The target is a prophage protein from Enterobacteriaceae, or possibly one domain of it. Its binding site is mostly helical and mixes acidic side chains with hydrophobic ones.

Target sequence: MHNKTTPNAAAAALTTLMHALIDIECTAELAQGEEQKDRTQFALECIRYIATRSLNDAKNILVADCENGGGYA

The binder is a nanobody, which starts as: EVQLVESGGGLVQPGGSLRLSCAASGFTFSLSVFSWVRQAPGKGLEWIGVIWLLGGAEYNPSLKSLVTISRDNSKNTLYLQMNSLRAEDTATYYCARVRRGRGPRENGPYDIWGQGTTVTVSS

Numbering is sequential along each chain, with no antibody scheme. All structures and outcomes here are predictions from a structural model, and none has been verified by experiment.

## Trial 1: L53->Y

What does L53->Y in the binder's CDR2 do to the starting design? Predicted affinity falls. Leucine rests against target H19 and I22 while its backbone hydrogen bonds to target D23. The tyrosine variant cannot be placed reliably, perhaps because the ring is too bulky to preserve that arrangement.

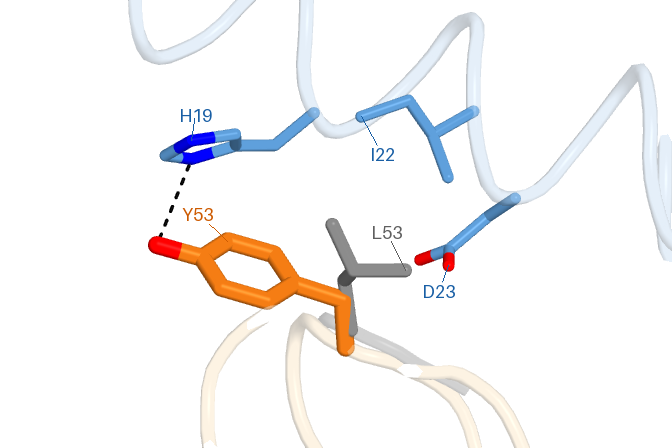
L53->Y beside target H19, I22 and D23, with the old side chain gray, the new one orange and target residues blue. Throughout, dashed lines are the polar contacts of just the one model drawn; some don't hold up in repeat predictions, and the text doesn't count them.

## Trial 2: L53->R

How does a positive charge, L53->R, fare at the same position? This variant is also predicted to bind more weakly. Arginine could in principle pair with target D23, but no dependable pose emerges. Both results suggest a preference for compact hydrophobic packing, and L53 stays.

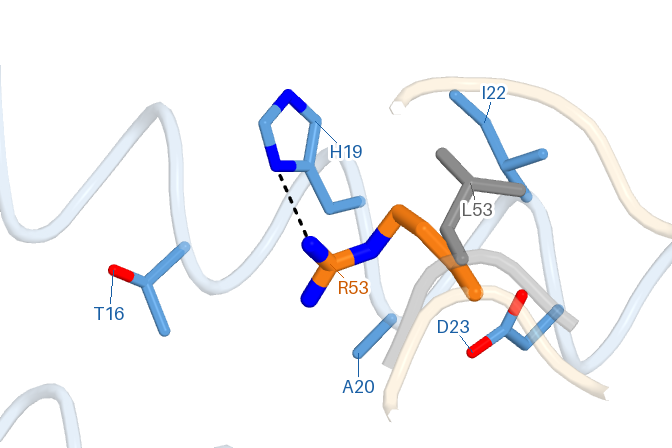
L53->R with target T16, H19, A20, I22 and D23.

## Trial 3: P109->S

What follows from P109->S in CDR3? Predicted affinity is lower. Proline lies against target E29 and L30, and its ring restricts the backbone. The serine variant's contacts are uncertain, but it may lose both nonpolar surface and loop rigidity.

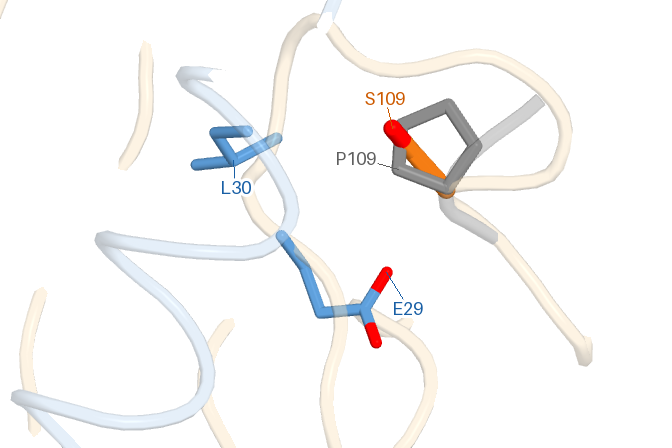
P109->S laid onto the earlier design's pose, near target E29 and L30.

## Trial 4: E58->I + R100->K

What happens when E58->I + R100->K alters CDR2 and CDR3 together? Predicted affinity is about the same, and neither substitution is kept. I58 meets target F42, as glutamate does. R100 lies along target I22, E25 and C26 and forms a salt bridge with E25, whereas lysine only grazes them. The two effects could be small, or could cancel.

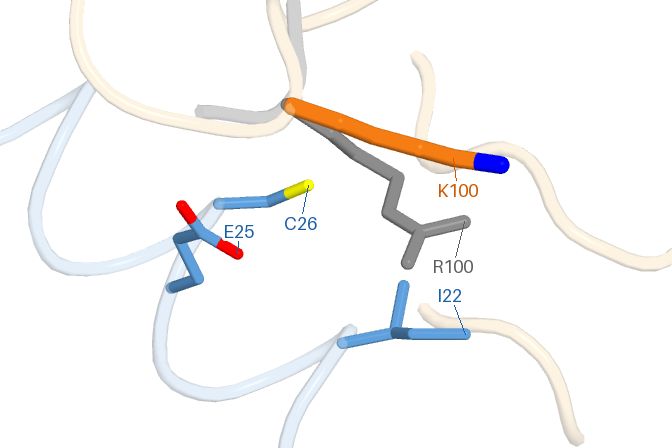
R100->K with target I22, E25 and C26.

## Trial 5: V98->W

Does a larger hydrophobic side chain, V98->W, help CDR3? It is expected to reduce affinity. Valine sits against target C26 and L30, and with tryptophan the model finds no convincing complex. The space is probably too tight for a double ring.

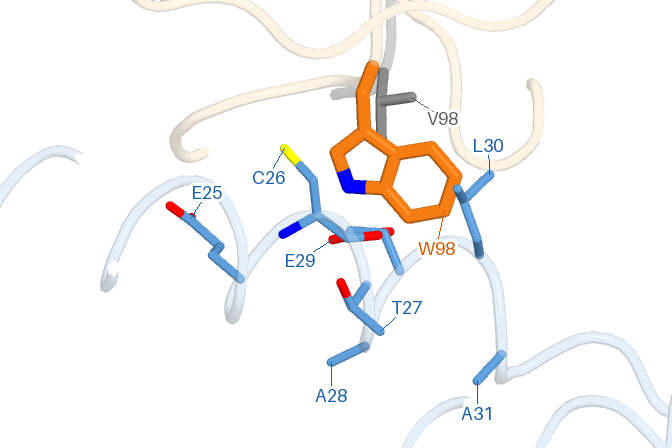
V98->W laid onto the earlier design's pose, with target residues E25 through A31.

## Trial 6: R100->A

What if R100->A trims this CDR3 side chain to a methyl group? Predicted affinity holds steady, and the starting design remains the running best. Alanine only brushes target E25 and C26 and cannot form the salt bridge. That ion pair apparently adds little, as often happens when water competes for the charges.

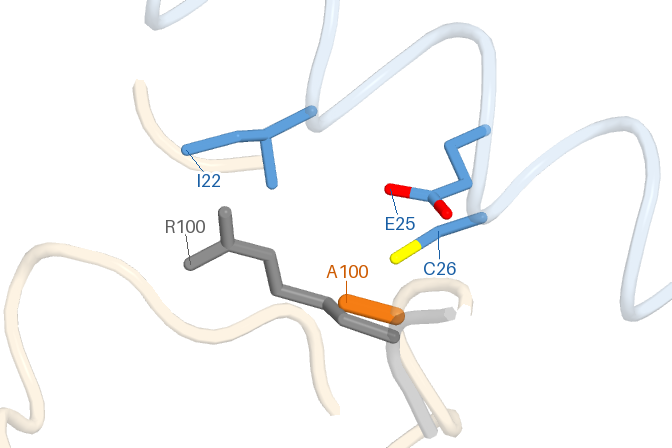
R100->A beside target I22, E25 and C26.

## Trial 7: L31->Y + L54->A

How does the design respond to L31->Y + L54->A, in CDR1 and CDR2? Predicted affinity is essentially unchanged, so both are set aside. Y31 keeps leucine's contact with target I22 and also reaches H19. A54 retains the backbone hydrogen bond to target D23 but gives up packing against H19 and A20. A gain may offset a loss, though the pair cannot show this.

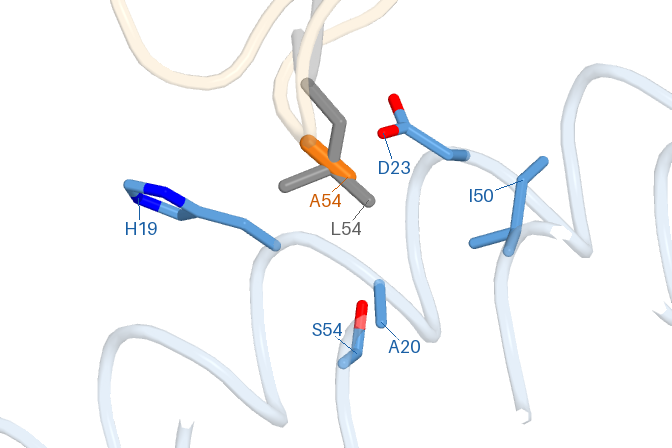
L54->A with target H19, A20, D23, I50 and S54.

## Trial 8: L54->T

What does the small, polar substitution L54->T do alone? Predicted affinity rises, making this the running best. Leucine touches target H19 and A20 and bonds through its backbone to D23, yet threonine has no persistent contact with the target. The contacts do not explain the gain.

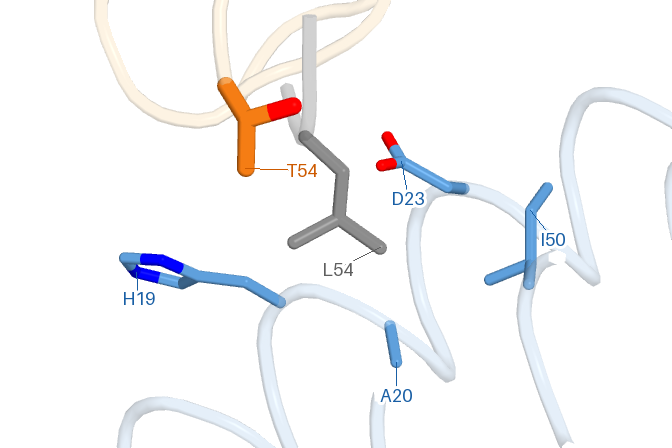
L54->T with target H19, A20, D23 and I50.

## Trial 9: R100->I

With T54 now in the binder, how does R100->I fare? Predicted affinity falls. Isoleucine keeps the contact with target C26 but loses those with I22 and E25. Since alanine is tolerated in the starting design, the missing salt bridge is an unlikely sole cause. Branching close to the backbone may suit this loop poorly.

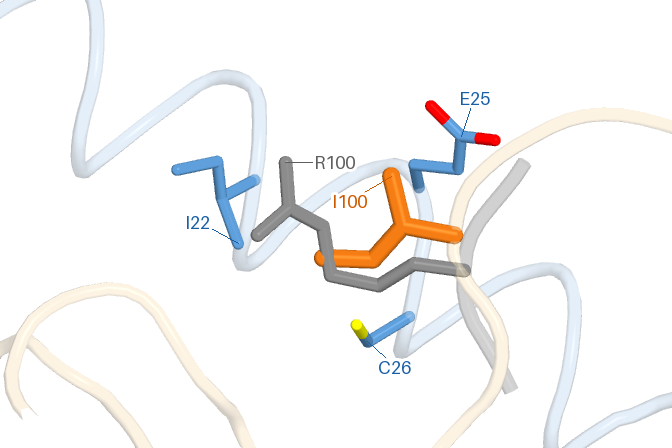
R100->I near target I22, E25 and C26.

## Trial 10: S35->K + Y110->N

What comes of S35->K + Y110->N, in CDR1 and CDR3? The variant is predicted to bind far more weakly. In the running best, Y110 leans on target L30 and S35 just reaches it, while the variant has no trustworthy pose. Burying a lysine or removing the aromatic ring could each be costly, and this trial cannot separate them.

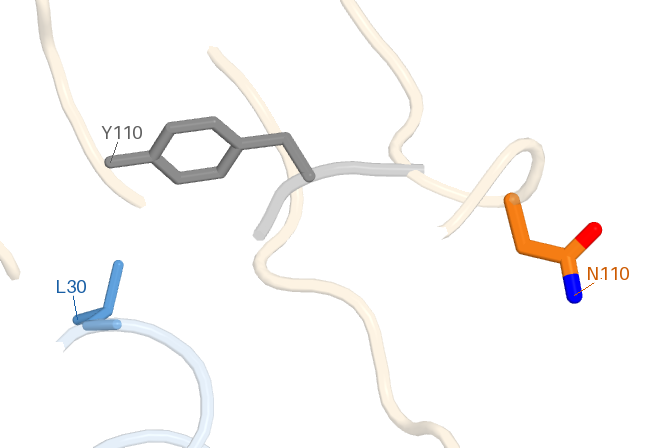
Y110->N laid onto the earlier design's pose, beside target L30.

## Trial 11: S35->L

Would an uncharged substitution, S35->L, behave differently by itself? Predicted affinity again falls sharply. Serine's light contact with target L30 might seem to leave room for leucine, but the variant cannot be docked with confidence. Both replacements tried here are larger than serine, so crowding is a plausible cause.

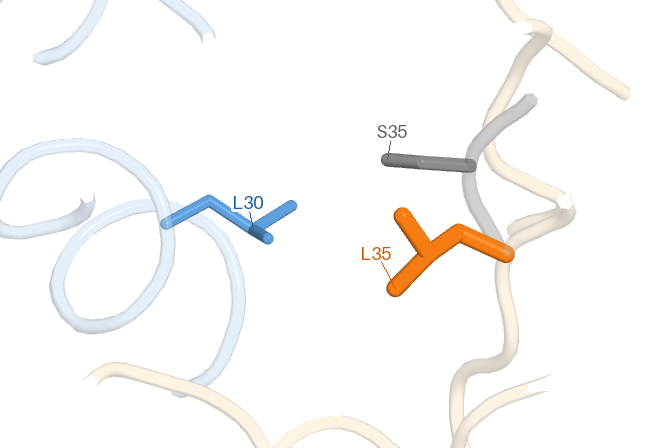
S35->L beside target L30.

## Trial 12: R100->Y

How does an aromatic ring, R100->Y, suit CDR3? Predicted affinity is lower. Arginine stretches along target I22, E25 and C26, whereas tyrosine's placement is unresolved. The position seems to accept small or flexible side chains more readily than rigid or branched bulk.

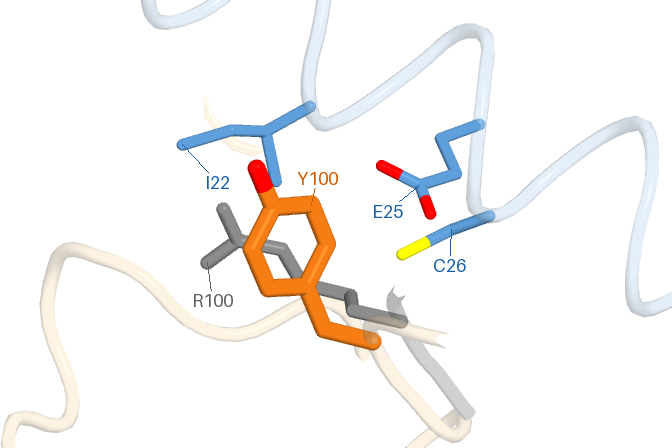
R100->Y with target I22, E25 and C26.

## Trial 13: R99->I

What about the neighboring arginine, with R99->I? This substitution is expected to reduce affinity. In the running best, R99 lies against target E29 and forms a salt bridge with it. Isoleucine cannot pair with that charge, which may explain the loss, although the variant's geometry is uncertain.

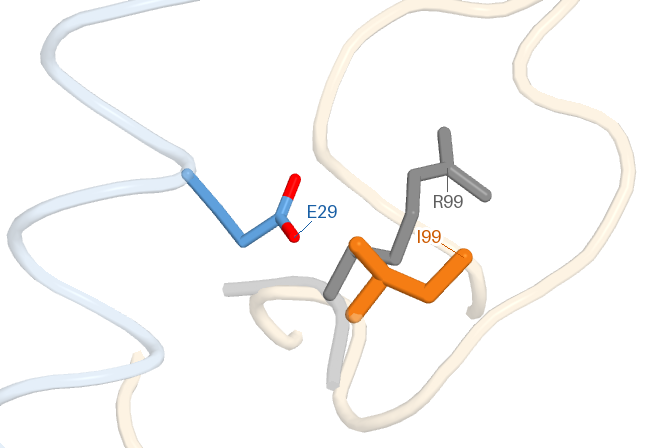
R99->I beside target E29.

## Trial 14: V98->M

What does a flexible hydrophobic side chain, V98->M, bring to CDR3? Predicted affinity falls. Valine nestles among target C26, E29 and L30, and methionine yields no clear binding arrangement. Together with the tryptophan result, this points to a snug space where size matters as well as hydrophobicity.

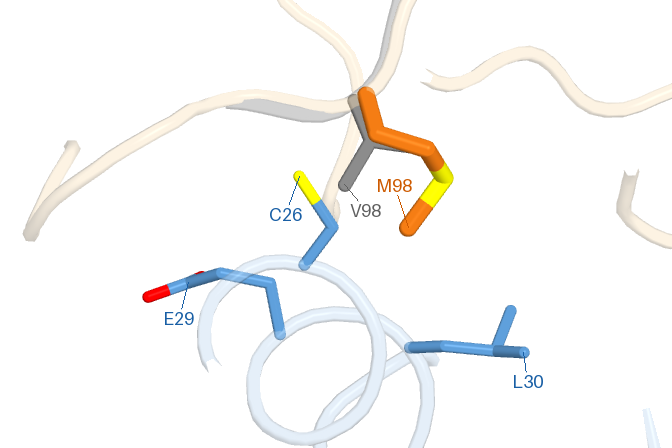
V98->M among target C26, E29 and L30.

## Trial 15: E58->L + G101->N

Does E58->L + G101->N, in CDR2 and CDR3, shift the balance? Predicted affinity stays about level, and the pair is not carried forward. E58 contacts target F42 and C46 in the running best, while leucine meets only F42. N101 skims target E25 and E29 without glycine's backbone hydrogen bond to E25. Elsewhere, binder W52 gains a hydrogen bond to target T27, possibly compensating.

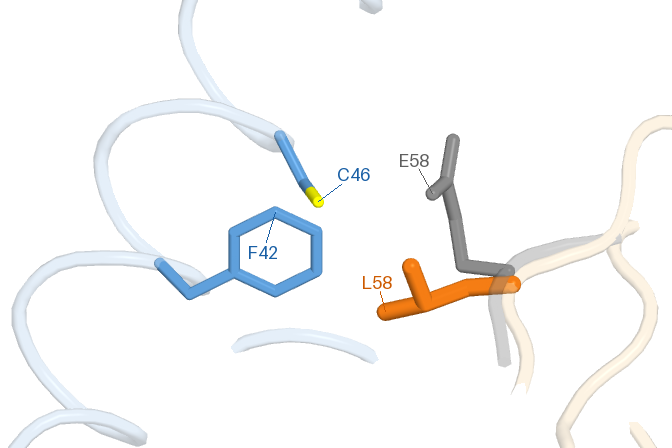
E58->L with target F42 and C46.

## Trial 16: G56->W

What happens when G56->W puts the largest residue in place of the smallest in CDR2? The design is predicted to bind more tightly and becomes the running best. Glycine makes no lasting contact, whereas tryptophan covers target C46, Y49 and I50. Binder W52 also gains a hydrogen bond to target T27. That bond appears in the previous trial without a net benefit, so burial of the hydrophobic patch is the likelier explanation.

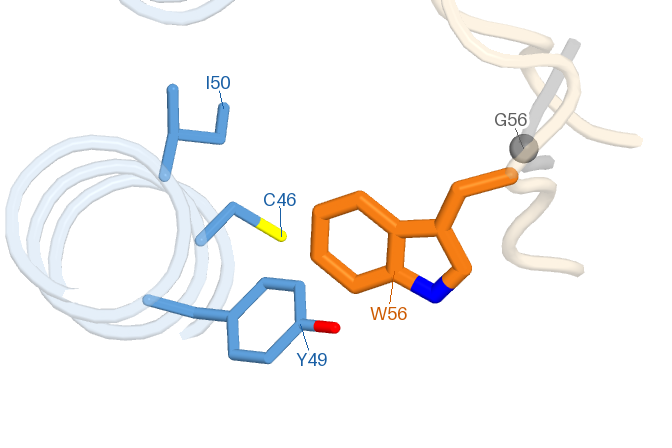
G56->W with target C46, Y49 and I50.

## Trial 17: W52->F + E58->Y

With W56 in place, how does CDR2 take W52->F + E58->Y? Predicted affinity is much higher, and both substitutions join the running best. F52 keeps tryptophan's packing against target D23, C46 and I50, but loses the hydrogen bond to T27. Where E58 touches only target F42, tyrosine spans F42, E45 and C46 and hydrogen bonds to E45.

The changes spread further. Binder W47, in the framework, gains contacts with target E35 and Q36, and binder V50 reaches target F42, while binder L31 leaves target I22. Replacing a negative charge near target E45 with a hydrogen-bonding ring plausibly helps, and the smaller F52 may let the surfaces settle together. Neither substitution is tested alone, so the credit belongs to the pair.

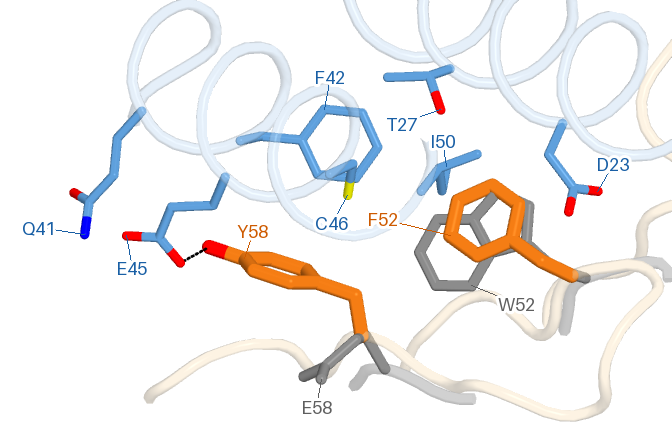
W52->F + E58->Y with target D23, T27, Q41, F42, E45, C46 and I50.

## Trial 18: F52->W + W56->T

What if F52->W + W56->T restores one CDR2 tryptophan and removes the other? Predicted affinity drops steeply, and the running best stands. F52 and W56 both press against target C46 and I50, with F52 also meeting target D23 and W56 meeting target Y49. The variant has no reliable pose. Threonine probably covers too little of this patch, though the larger ring at position 52 may contribute too.

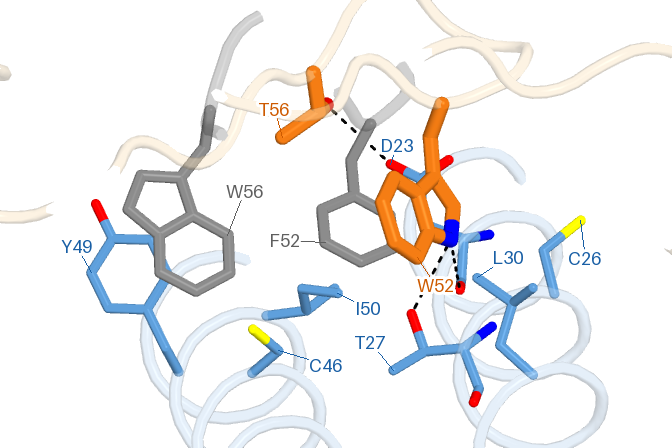
F52->W + W56->T with target D23, C26, T27, L30, C46, Y49 and I50.

## What the predictions favor

The best design overall comes from trial 17. It carries W52->F + L54->T + G56->W + E58->Y and is predicted to bind far more tightly than the start, with a confidently modelled interface.

Its sequence is: EVQLVESGGGLVQPGGSLRLSCAASGFTFSLSVFSWVRQAPGKGLEWIGVIFLTGWAYYNPSLKSLVTISRDNSKNTLYLQMNSLRAEDTATYYCARVRRGRGPRENGPYDIWGQGTTVTVSS

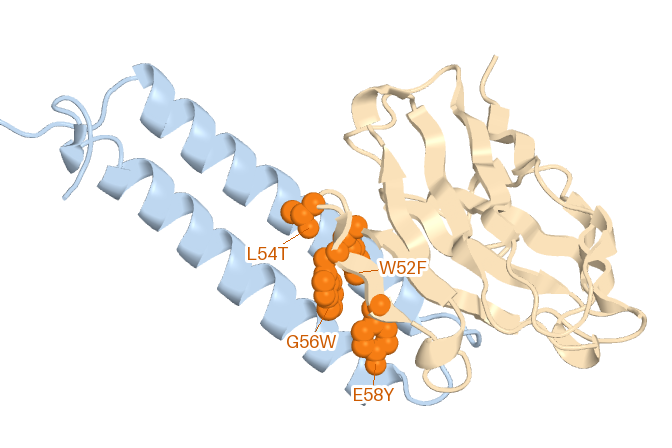
The whole final complex, with the target pale blue, the binder pale orange and side chains that differ from the start as orange spheres.

In CDR2, the predictions favor aromatic side chains over the target's F42, C46, Y49 and I50: tryptophan at binder position 56, and F52 together with Y58, which also hydrogen bonds to target E45. They favor leucine at 53, against target H19 and I22 with its backbone bonded to D23, and threonine at 54 for reasons the contacts leave open.

Around target C26, E29 and L30, they favor a close fit from the binder's compact V98 and rigid P109, with a small S35 nearby. Binder Y110 covers target L30 and hydrogen bonds to E35, though its own contribution is not isolated. Binder R99 and R105 both form salt bridges with target E29, and the one tested, R99, appears worth keeping. The bridge from binder R100 to target E25 seems dispensable.

The predictions argue against added bulk at binder positions 35 and 98, tyrosine or arginine at 53, isoleucine at 99, isoleucine or tyrosine at 100, and serine at 109. Larger side chains seem to pay where they reach uncovered hydrophobic surface, and to cost where the fit is already close.